Client: Which surface of the flagellar protein FlgN, from Bacilli, does this nanobody cover at the start? These are the two chains, each numbered sequentially from its first residue.
Target, FlgN: MSIQPILASLDSLEKLHRSLLRLANDKTKLIKEGDMIGLDQMLKDEQAHLAAIVQMDKQRQLAVVQYLTDQGRTVTGEPTVADLLDAAPEAEKQQLAEARDRLLHAIHDLKWQNDLNQKLTYQSLQFVNLSLDMVRPRPESMNYSKTEIEGSQKSKDIPTFDTNA
Starting nanobody: QVQLQESGGGSVQAGGSLKLSCAASGRLSDDSLIGWFRQAPGQDREFVATIFYNGQALYADSVKGRFTISRDNAKNTGYLQMNSLKPEDTAVYYCAAIDLSYASSYSPPAYWGQGTQVTVSS

Predicted structure:
């Protein structure tokens, strides 16, 4: 009954978000220069990263369910980070909290850069919404809007680029 | 720089099987993923499956139970075994790899193959 699979998935998610941040920083330059060939390649790379993040988040969820089940807890629905922290011994809580905080910082940095790029091109922030789901309390009763994040943002200040990744 | 080459595509009748291969020209580290995506004409590219270096795999719901992804790390090759194929599986299949051990601009953030056609007839 180890938290290591959970910590490994959180570390991988952090790396994927940091890699996306590097892509997002490079994308700002490509958008300003109108480099459509470079932008097209970067959007493909972003798609690969987003798929990996979605998959790794599902692996994290499965690892959390397995951990809570091994602890004798009944798991209904999608467990939250709060459920995990409530179940874990104090030393494991520290490691889990530190991994969560590193991932949150990576997500926050990426969101900031993507907001800039979104003003230059219209693009949904699917991975930001997914990442917030990882840290929110008990989702059973939670109301959130993936539609609002995914594509309800319409910026009339970014008319010149269209991403097709 | 790593290059990816897909093989194993082709035509098959519904219910048939195909096995795709994705050979990398260089070593992928122990912090690497291999994935498969597909794109039918006029549709967005869609995730199919991915596998981490340690063998952990995940699948899109539409292929779960029918497709199996695997990798041979010694050969730097990923595989996609596709069983019980349906006409809606018809697409160009693309291999991709991400190696998180490379943090510099010397390597692209992801590597992509050129694609292999899979056609499933009724």
């Amino acid at each position: 009954m180890s938290i290591q699979p959970i910590l490994a998935s959180l570390d991988s998610l952090e790396k994927l978000h940091r890699s996306l941040l590097r892509l997002a920083n490079d994308k700002t330059k490509l958008i300003k220069e109108g480099d459509m060939i470079g932008l097209d390649q970067m959007l493909k790379d972003e798609q690969a990263h987003l798929a990996a993040i979605v998959q790794m988040d599902k692996q994290r969820q499965l690892a959390v369910v397995q951990y809570l089940t091994d602890q004798g807890r009944t798991v209904t629905g999608e467990p939250t980070v709060a459920d995990l922290l409530d179940a874990a011994p104090e030393a494991e809580k520290q490691q889990l909290a530190e991994a969560r905080d590193r991932l949150l910082h990576a997500i926050h940095d990426l969101k900031w850069q993507n907001d800039l790029n979104q003003k230059l091109t219209y693009q949904s922030l699917q991975f930001v919404n997914l990442s917030l789901d990882m840290v929110r309390p008990r989702p059973e009763s939670m109301n959130y809007s993936k539609t609002e994040i995914e594509g309800s943002q319409k910026s009339k200040d970014i008319p010149t680029f269209d991403t097709n990744a | 720089q790593v290059q990816l080459q897909e093989s194993g595509g082709g035509s098959v009748q519904a219910g048939g099987s195909l096995k795709l291969s994705c050979a990398a020209s260089g070593r992928l580290s122990d912090d690497s993923l291999i994935g498969w995506f597909r794109q039918a004409p006029g549709q967005d590219r869609e995730f199919v499956a991915t596998i981490f270096y340690n063998g952990q795999a995940l699948y899109a719901d539409s292929v779960k139970g029918r497709f199996t992804i695997s990798r041979d790390n010694a050969k730097n090759t990923g595989y996609l075994q596709m069983n019980s194929l349906k006409p809606e599986d018809t697409a160009v299949y693309y291999c991709a790899a991400i190696d998180l051990s490379y943090a510099s601009s010397y390597s692209p953030p992801a590597y992509w193959g050129q694609g292999t056609q899979v056609t499933v007839s009724s």

Consultant: It covers a mostly helical face built from two stretches of the target. One carries Lys15, Leu16 and Leu23; the other runs from Lys44 through Ala48 and Ala51 to Gln55 and Met56. The surface is mixed, with small and greasy patches bordered by charged and polar side chains. On the binder, Ile98 and Phe37 lie against target Ala48, Leu100 covers Lys15 and Leu16, Asp31 forms a salt bridge with Lys15, and Trp112 hydrogen-bonds to Asp45. Every structure and every outcome discussed here is computed, not measured, so whether any of these designs binds is unknown.

Client: The first trial is Tyr106Gly, in the long CDR3 loop. What happens when that aromatic ring is removed?

Consultant: The change is favored by the calculation, and Gly106 is carried forward in the parent sequence. Tyr106 had no steady contact with the target, and Gly106 only grazes target Arg22. Elsewhere, the backbone of binder Leu58 gains a hydrogen bond to Gln55. A plausible reading is that the bulky ring was doing no useful work here, so little was lost with it.

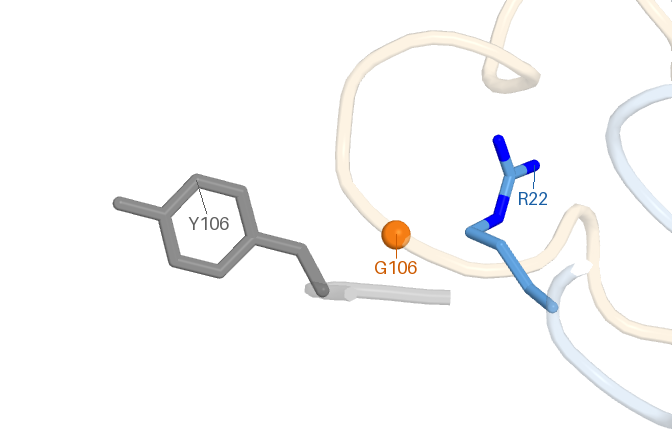
Tyr106Gly near target Arg22, with the old side chain in gray, the new residue in orange and the target in blue. Dashes in these pictures mark polar contacts in a single prediction; a bond that most other predictions lack is treated as absent in the text.

Client: Next is Ile98Met, also in CDR3. Both side chains are apolar, so how does the swap fare?

Consultant: It is strongly disfavored by the calculation, and the parent sequence keeps Ile98. Isoleucine touches target Leu16, Ala48 and His49; methionine keeps the last two but loses Leu16. The binder also shifts, and Leu33 gives up its contacts with Ala52 and Gln55. New contacts, such as Phe52 with Ser12, don't compensate. Perhaps the longer, more flexible methionine fills this spot less well than compact, branched isoleucine.

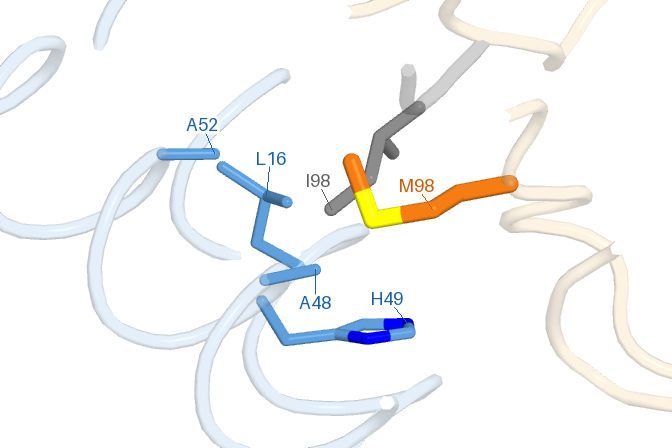
Ile98Met beside target Leu16, Ala48, His49 and Ala52.

Client: Then four changes together: Ala57Thr/Ala103Val/Ser107Gly/Pro108Lys. The first is in CDR2, the others in CDR3. What does the combination do?

Consultant: The set is disfavored by a wide margin, so none of it is carried forward. Pro108 rested on target Ser19, and Lys108 touches nothing steadily. Val103 and Gly107 lose the light contacts their predecessors had with Arg22, while residue 57 merely trades a slight touch on Gln55 for one on Gln59. The binder moves as well, costing Leu33 its contacts with Ala52 and Gln55. With four changes and a shifted pose, the contacts can't say which one is responsible.

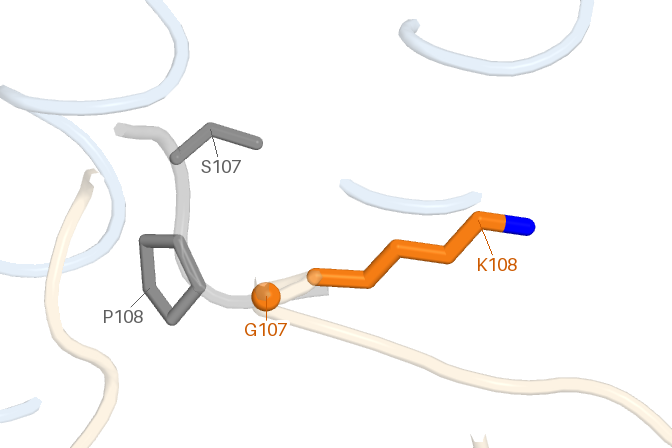
Pro108Lys and Ser107Gly, with the old binder laid onto the new pose; no target residue is close enough to be drawn.

Client: Ala57Lys comes next, alone. How does a long, positively charged side chain do at that CDR2 position?

Consultant: The calculation disfavors it heavily, and Ala57 stays in the parent sequence. Alanine makes only a light contact with target Gln55, and lysine makes an equally light one with Gln59. The larger effect is a shift of the binder: Leu33 loses Gln55, Phe37 loses Ala51, and Arg45 no longer lies against Gln47. The added bulk and charge may be hard to accommodate beside this surface.

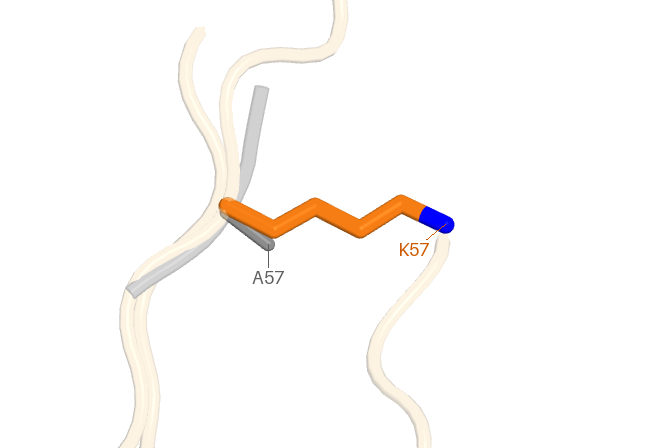
Ala57Lys, with the old binder laid onto the new pose; no target residue is close enough to be drawn.

Client: And Ala57Glu, which puts the opposite charge at the same place?

Consultant: This too is disfavored, though less severely than lysine, and the parent sequence is unchanged. Glu57 only brushes target Gln59. Around it, Thr50 loses its contact with Gln55, the backbone of Leu58 loses its hydrogen bond to Gln55, and Leu100 loses Ser12. Since both charges fare badly, the sign of the charge is probably not the whole problem; size or polarity may matter more.

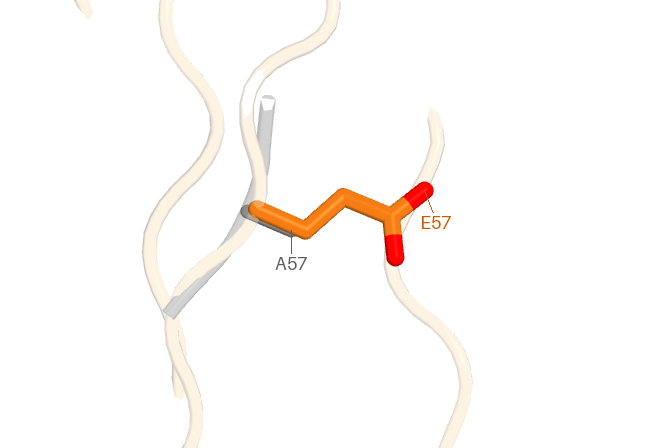
Ala57Glu, with the old binder laid onto the new pose; no target residue is close enough to be drawn.

Client: Back to CDR3 with Gly106Ser, a small polar side chain where the parent sequence has none. What is its effect?

Consultant: The calculation is indifferent, rating the two about equal, so Gly106 remains. The glycine's slight touch on target Arg22 disappears, and serine makes no steady contact of its own. A side chain this small seems to be tolerated without contributing.

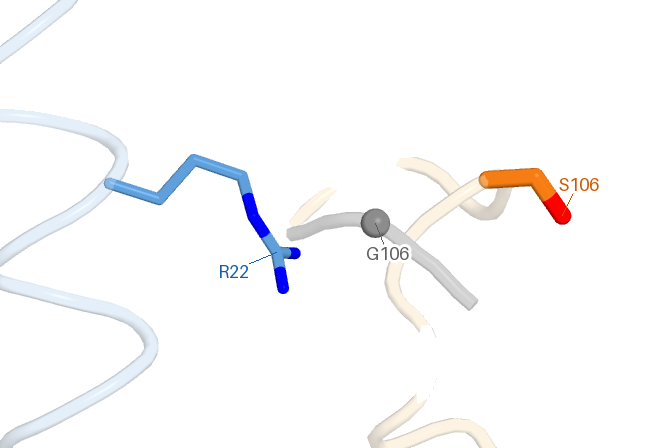
Gly106Ser near target Arg22.

Client: The next trial has four changes in CDR3: Tyr102Lys/Ala103Val/Ser107Gly/Ala110Val. Where does that lead?

Consultant: The combination is favored by the calculation, and all four changes enter the parent sequence. Val103 now rests on target Ser19, and its backbone hydrogen-bonds to Arg22. The backbone of Gly107 bonds to Arg22 as well. Val110 sits firmly against Asp45 and Ala48, where alanine had only light contact. Residue 102 has no steady contact either before or after. Some framework contacts are lost, Phe37 with Ala51 and Arg45 with Gln47. The valines' extra apolar surface may help, but the four were not separated, so no single one earns the credit.

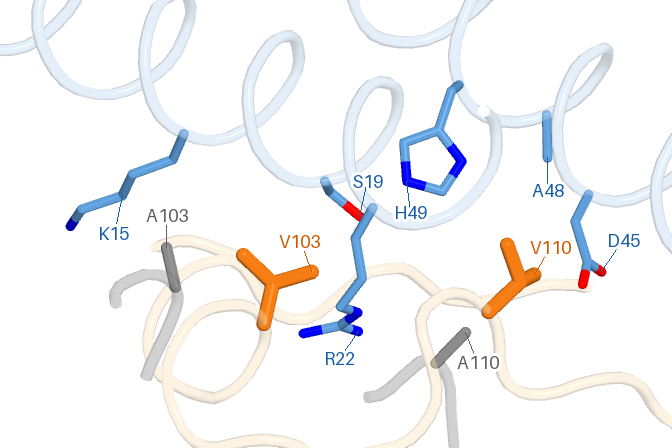
Ala110Val and Ala103Val among target Lys15, Ser19, Arg22, Asp45, Ala48 and His49.

Client: Now Asn54Gly/Ala57Lys/Ser101Ala/Pro109Phe, two changes in CDR2 and two in CDR3. How is this set judged?

Consultant: It is disfavored, and the parent sequence stands. Phe109 keeps the contact proline had with target Leu23 and adds Arg22. Gly54 loses a faint touch on Gln59, Lys57 only grazes that same residue, and position 101 is idle throughout. The binder shifts, with Leu100 losing Ser12 and Val110 losing Ala48. Lys57 was also disfavored alone, so it may contribute here, but the trial doesn't isolate it.

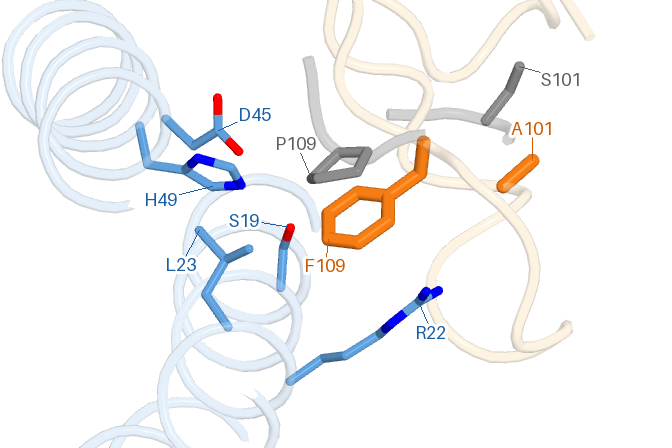
Pro109Phe and Ser101Ala near target Ser19, Arg22, Leu23, Asp45 and His49.

Client: Leu100Ala trims a CDR3 side chain almost to nothing. What does that do?

Consultant: It is disfavored by a large margin, and Leu100 is retained. Leucine reaches target Ser12, Lys15 and Leu16, while alanine keeps only Lys15. Ser104 picks up a contact with Lys15, which doesn't make up the difference. The likely cost is lost apolar surface, especially against Leu16.

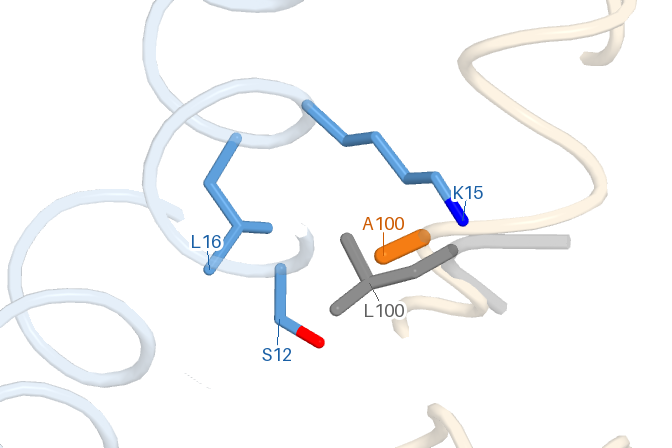
Leu100Ala beside target Ser12, Lys15 and Leu16.

Client: Ser104Glu places an acid in CDR3, on a side of the target that has basic residues. Does the calculation respond?

Consultant: Hardly at all: it comes out about level, and Ser104 stays. Serine only grazed target Arg22, whereas Glu104 lies against Lys15 and forms a salt bridge with it. That looks like a gain on paper, but Lys15 already pairs with the binder's Asp31, so a second acid may add little.

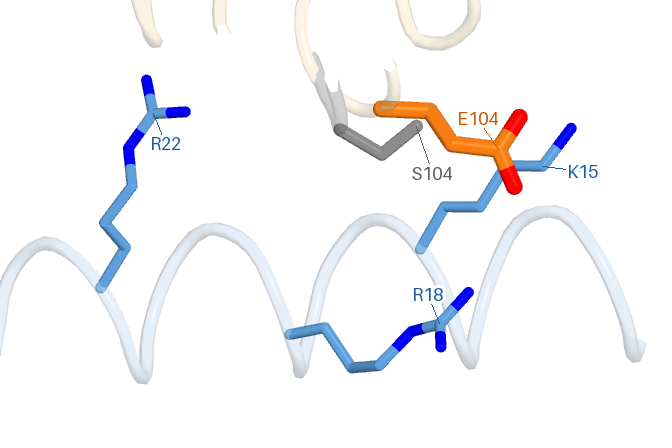
Ser104Glu near target Lys15, Arg18 and Arg22.

Client: Leu100Glu returns to position 100 with a charged side chain. What comes of it?

Consultant: This change is strongly disfavored, and the parent sequence again keeps Leu100. The prediction no longer places the binder reliably, so there are no new contacts to interpret. What is given up is leucine's hold on target Ser12, Lys15 and Leu16. Putting a charge where an apolar side chain met Leu16 is a reasonable suspect, even with Lys15 close by.

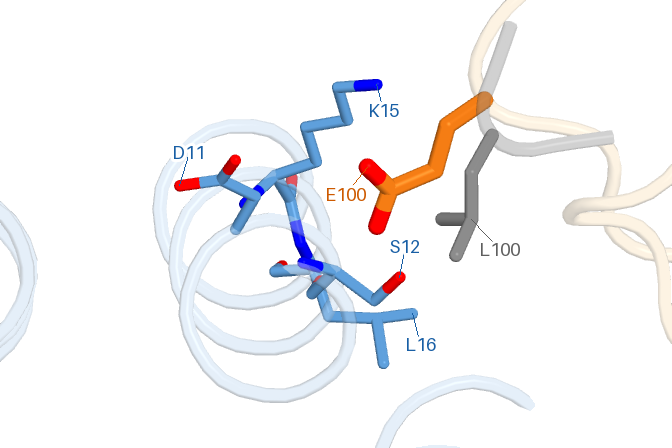
Leu100Glu laid onto the earlier design's pose, near target Asp11, Ser12, Lys15 and Leu16.

Client: Then Phe52Tyr/Asn54Ala/Gln56Leu/Pro109Trp, three changes in CDR2 and one in CDR3. How do they fare together?

Consultant: Together they are disfavored, and none is carried forward, despite many new contacts. Tyr52 adds target Gln55, Leu56 reaches Lys58 and Leu62, and Trp109 touches Leu16, Ser19 and His49 and hydrogen-bonds to Ser19, though it leaves Leu23. Ala54 loses a faint touch on Gln59. The binder shifts, however, and Asp31 loses its salt bridge with Lys15, Phe37 loses Ala48, and Ile98 loses His49. Those losses may outweigh the gains, but the contacts can't assign blame among the four.

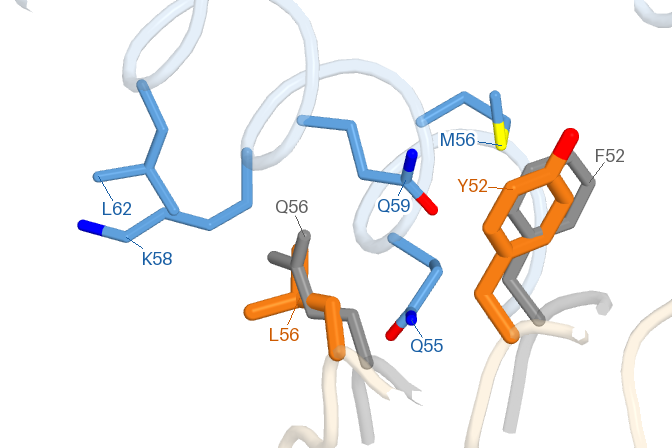
Gln56Leu and Phe52Tyr beside target Gln55, Met56, Lys58, Gln59 and Leu62.

Client: Leu33Tyr moves to CDR1. What does swapping an aliphatic side chain for a phenol do there?

Consultant: The calculation favors it, and Tyr33 joins the parent sequence. Leucine already lay against target Ala52 and Gln55. Tyrosine keeps both contacts and adds hydrogen bonds from its side chain to the backbone of Ala52 and to Gln55. Thr50 also gains Ala51, and Leu58 gains Lys58, while the backbone bond from Gln56 to Gln55 is lost. An aromatic ring with a polar group seems to suit a spot that is part greasy, part polar.

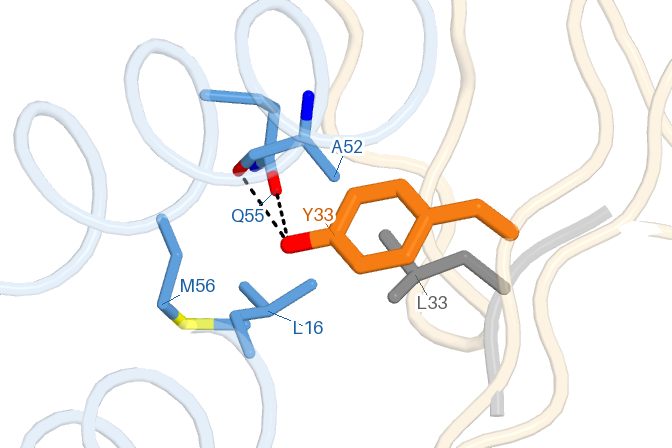
Leu33Tyr beside target Leu16, Ala52, Gln55 and Met56.

Client: Asn54Asp exchanges an amide for an acid in CDR2. Is there any difference?

Consultant: None to speak of; the calculation rates it on a par with the parent sequence, which keeps Asn54. Asparagine merely grazes target Gln59, while aspartate hydrogen-bonds to it. One more polar contact at this position appears to be worth little.

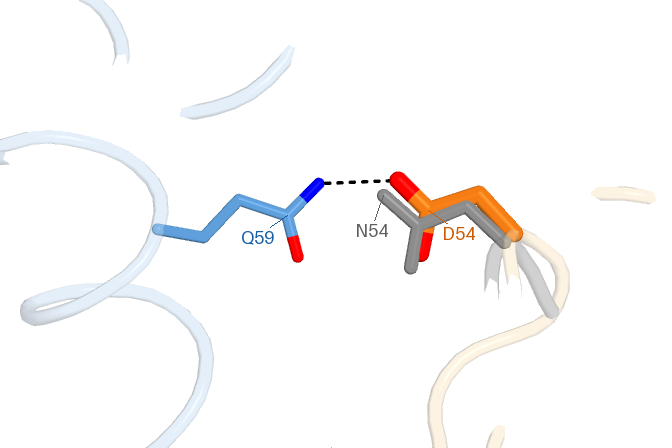
Asn54Asp near target Gln59.

Client: And Tyr33Trp, which puts a larger aromatic at the CDR1 position?

Consultant: It is neither favored nor disfavored, so Tyr33 stays. Tryptophan keeps the hydrogen bond to target Gln55 and the contact with Ala52, and it reaches Leu16 and Met56. In exchange, the bond to the Ala52 backbone goes, and Leu58 loses Lys58. Gains and losses may roughly cancel.

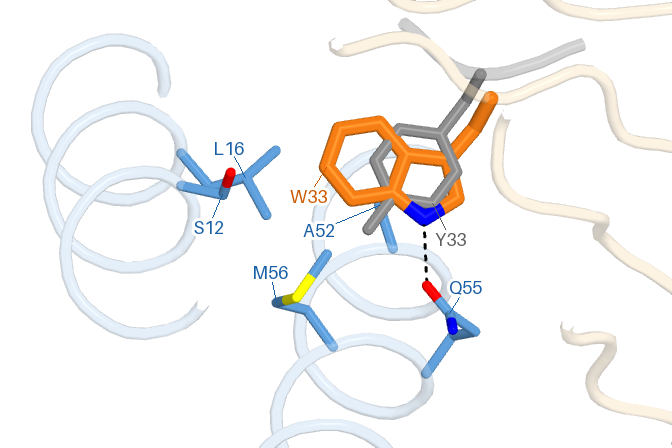
Tyr33Trp beside target Ser12, Leu16, Ala52, Gln55 and Met56.

Client: Which sequence is the best overall, and how does it compare with the start?

Consultant: It is the parent sequence that took in Leu33Tyr, which also carries Tyr102Lys, Ala103Val, Tyr106Gly, Ser107Gly and Ala110Val. It is favored over the starting design by a large margin, and its interface is predicted with confidence.
Final design: QVQLQESGGGSVQAGGSLKLSCAASGRLSDDSYIGWFRQAPGQDREFVATIFYNGQALYADSVKGRFTISRDNAKNTGYLQMNSLKPEDTAVYYCAAIDLSKVSSGGPPVYWGQGTQVTVSS

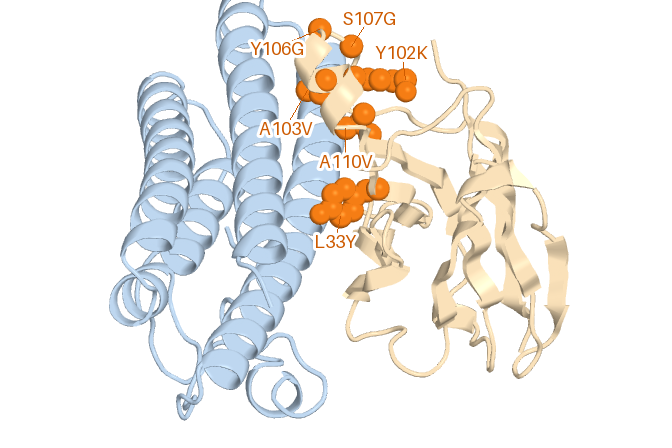
The whole final complex, with the target in pale blue, the binder in pale orange and the side chains that differ from the start as orange spheres.

Client: So what does this target want from a binder?

Consultant: The predictions favor apolar side chains of the right shape at the center. Position 98 wants isoleucine, since even methionine is disfavored, and position 100 wants leucine over alanine or glutamate, facing target Leu16. Position 33 suits an aromatic that can hydrogen-bond to Gln55: tyrosine improves on leucine, and tryptophan equals it.

Position 57 is best left as alanine. Lysine and glutamate are each disfavored alone, and threonine appears only in a disfavored set. Position 106 prefers glycine to tyrosine, with serine equivalent. Valines at 103 and 110, with Lys102 and Gly107, are favored as a group, but Val103 and Gly107 also occur in a disfavored set, so their value may depend on their companions.

Among polar contacts, Asp31 with Lys15 and Trp112 with Asp45 persist in the final design and look worth keeping, though neither residue was varied. Extra polar contacts from positions 54 and 104 bring no predicted gain. Large aromatics at 109 appear only in disfavored combinations, so proline is the safer choice there. Above all, avoid counting new contacts in isolation: a change that shifts the whole binder can lose more than it adds.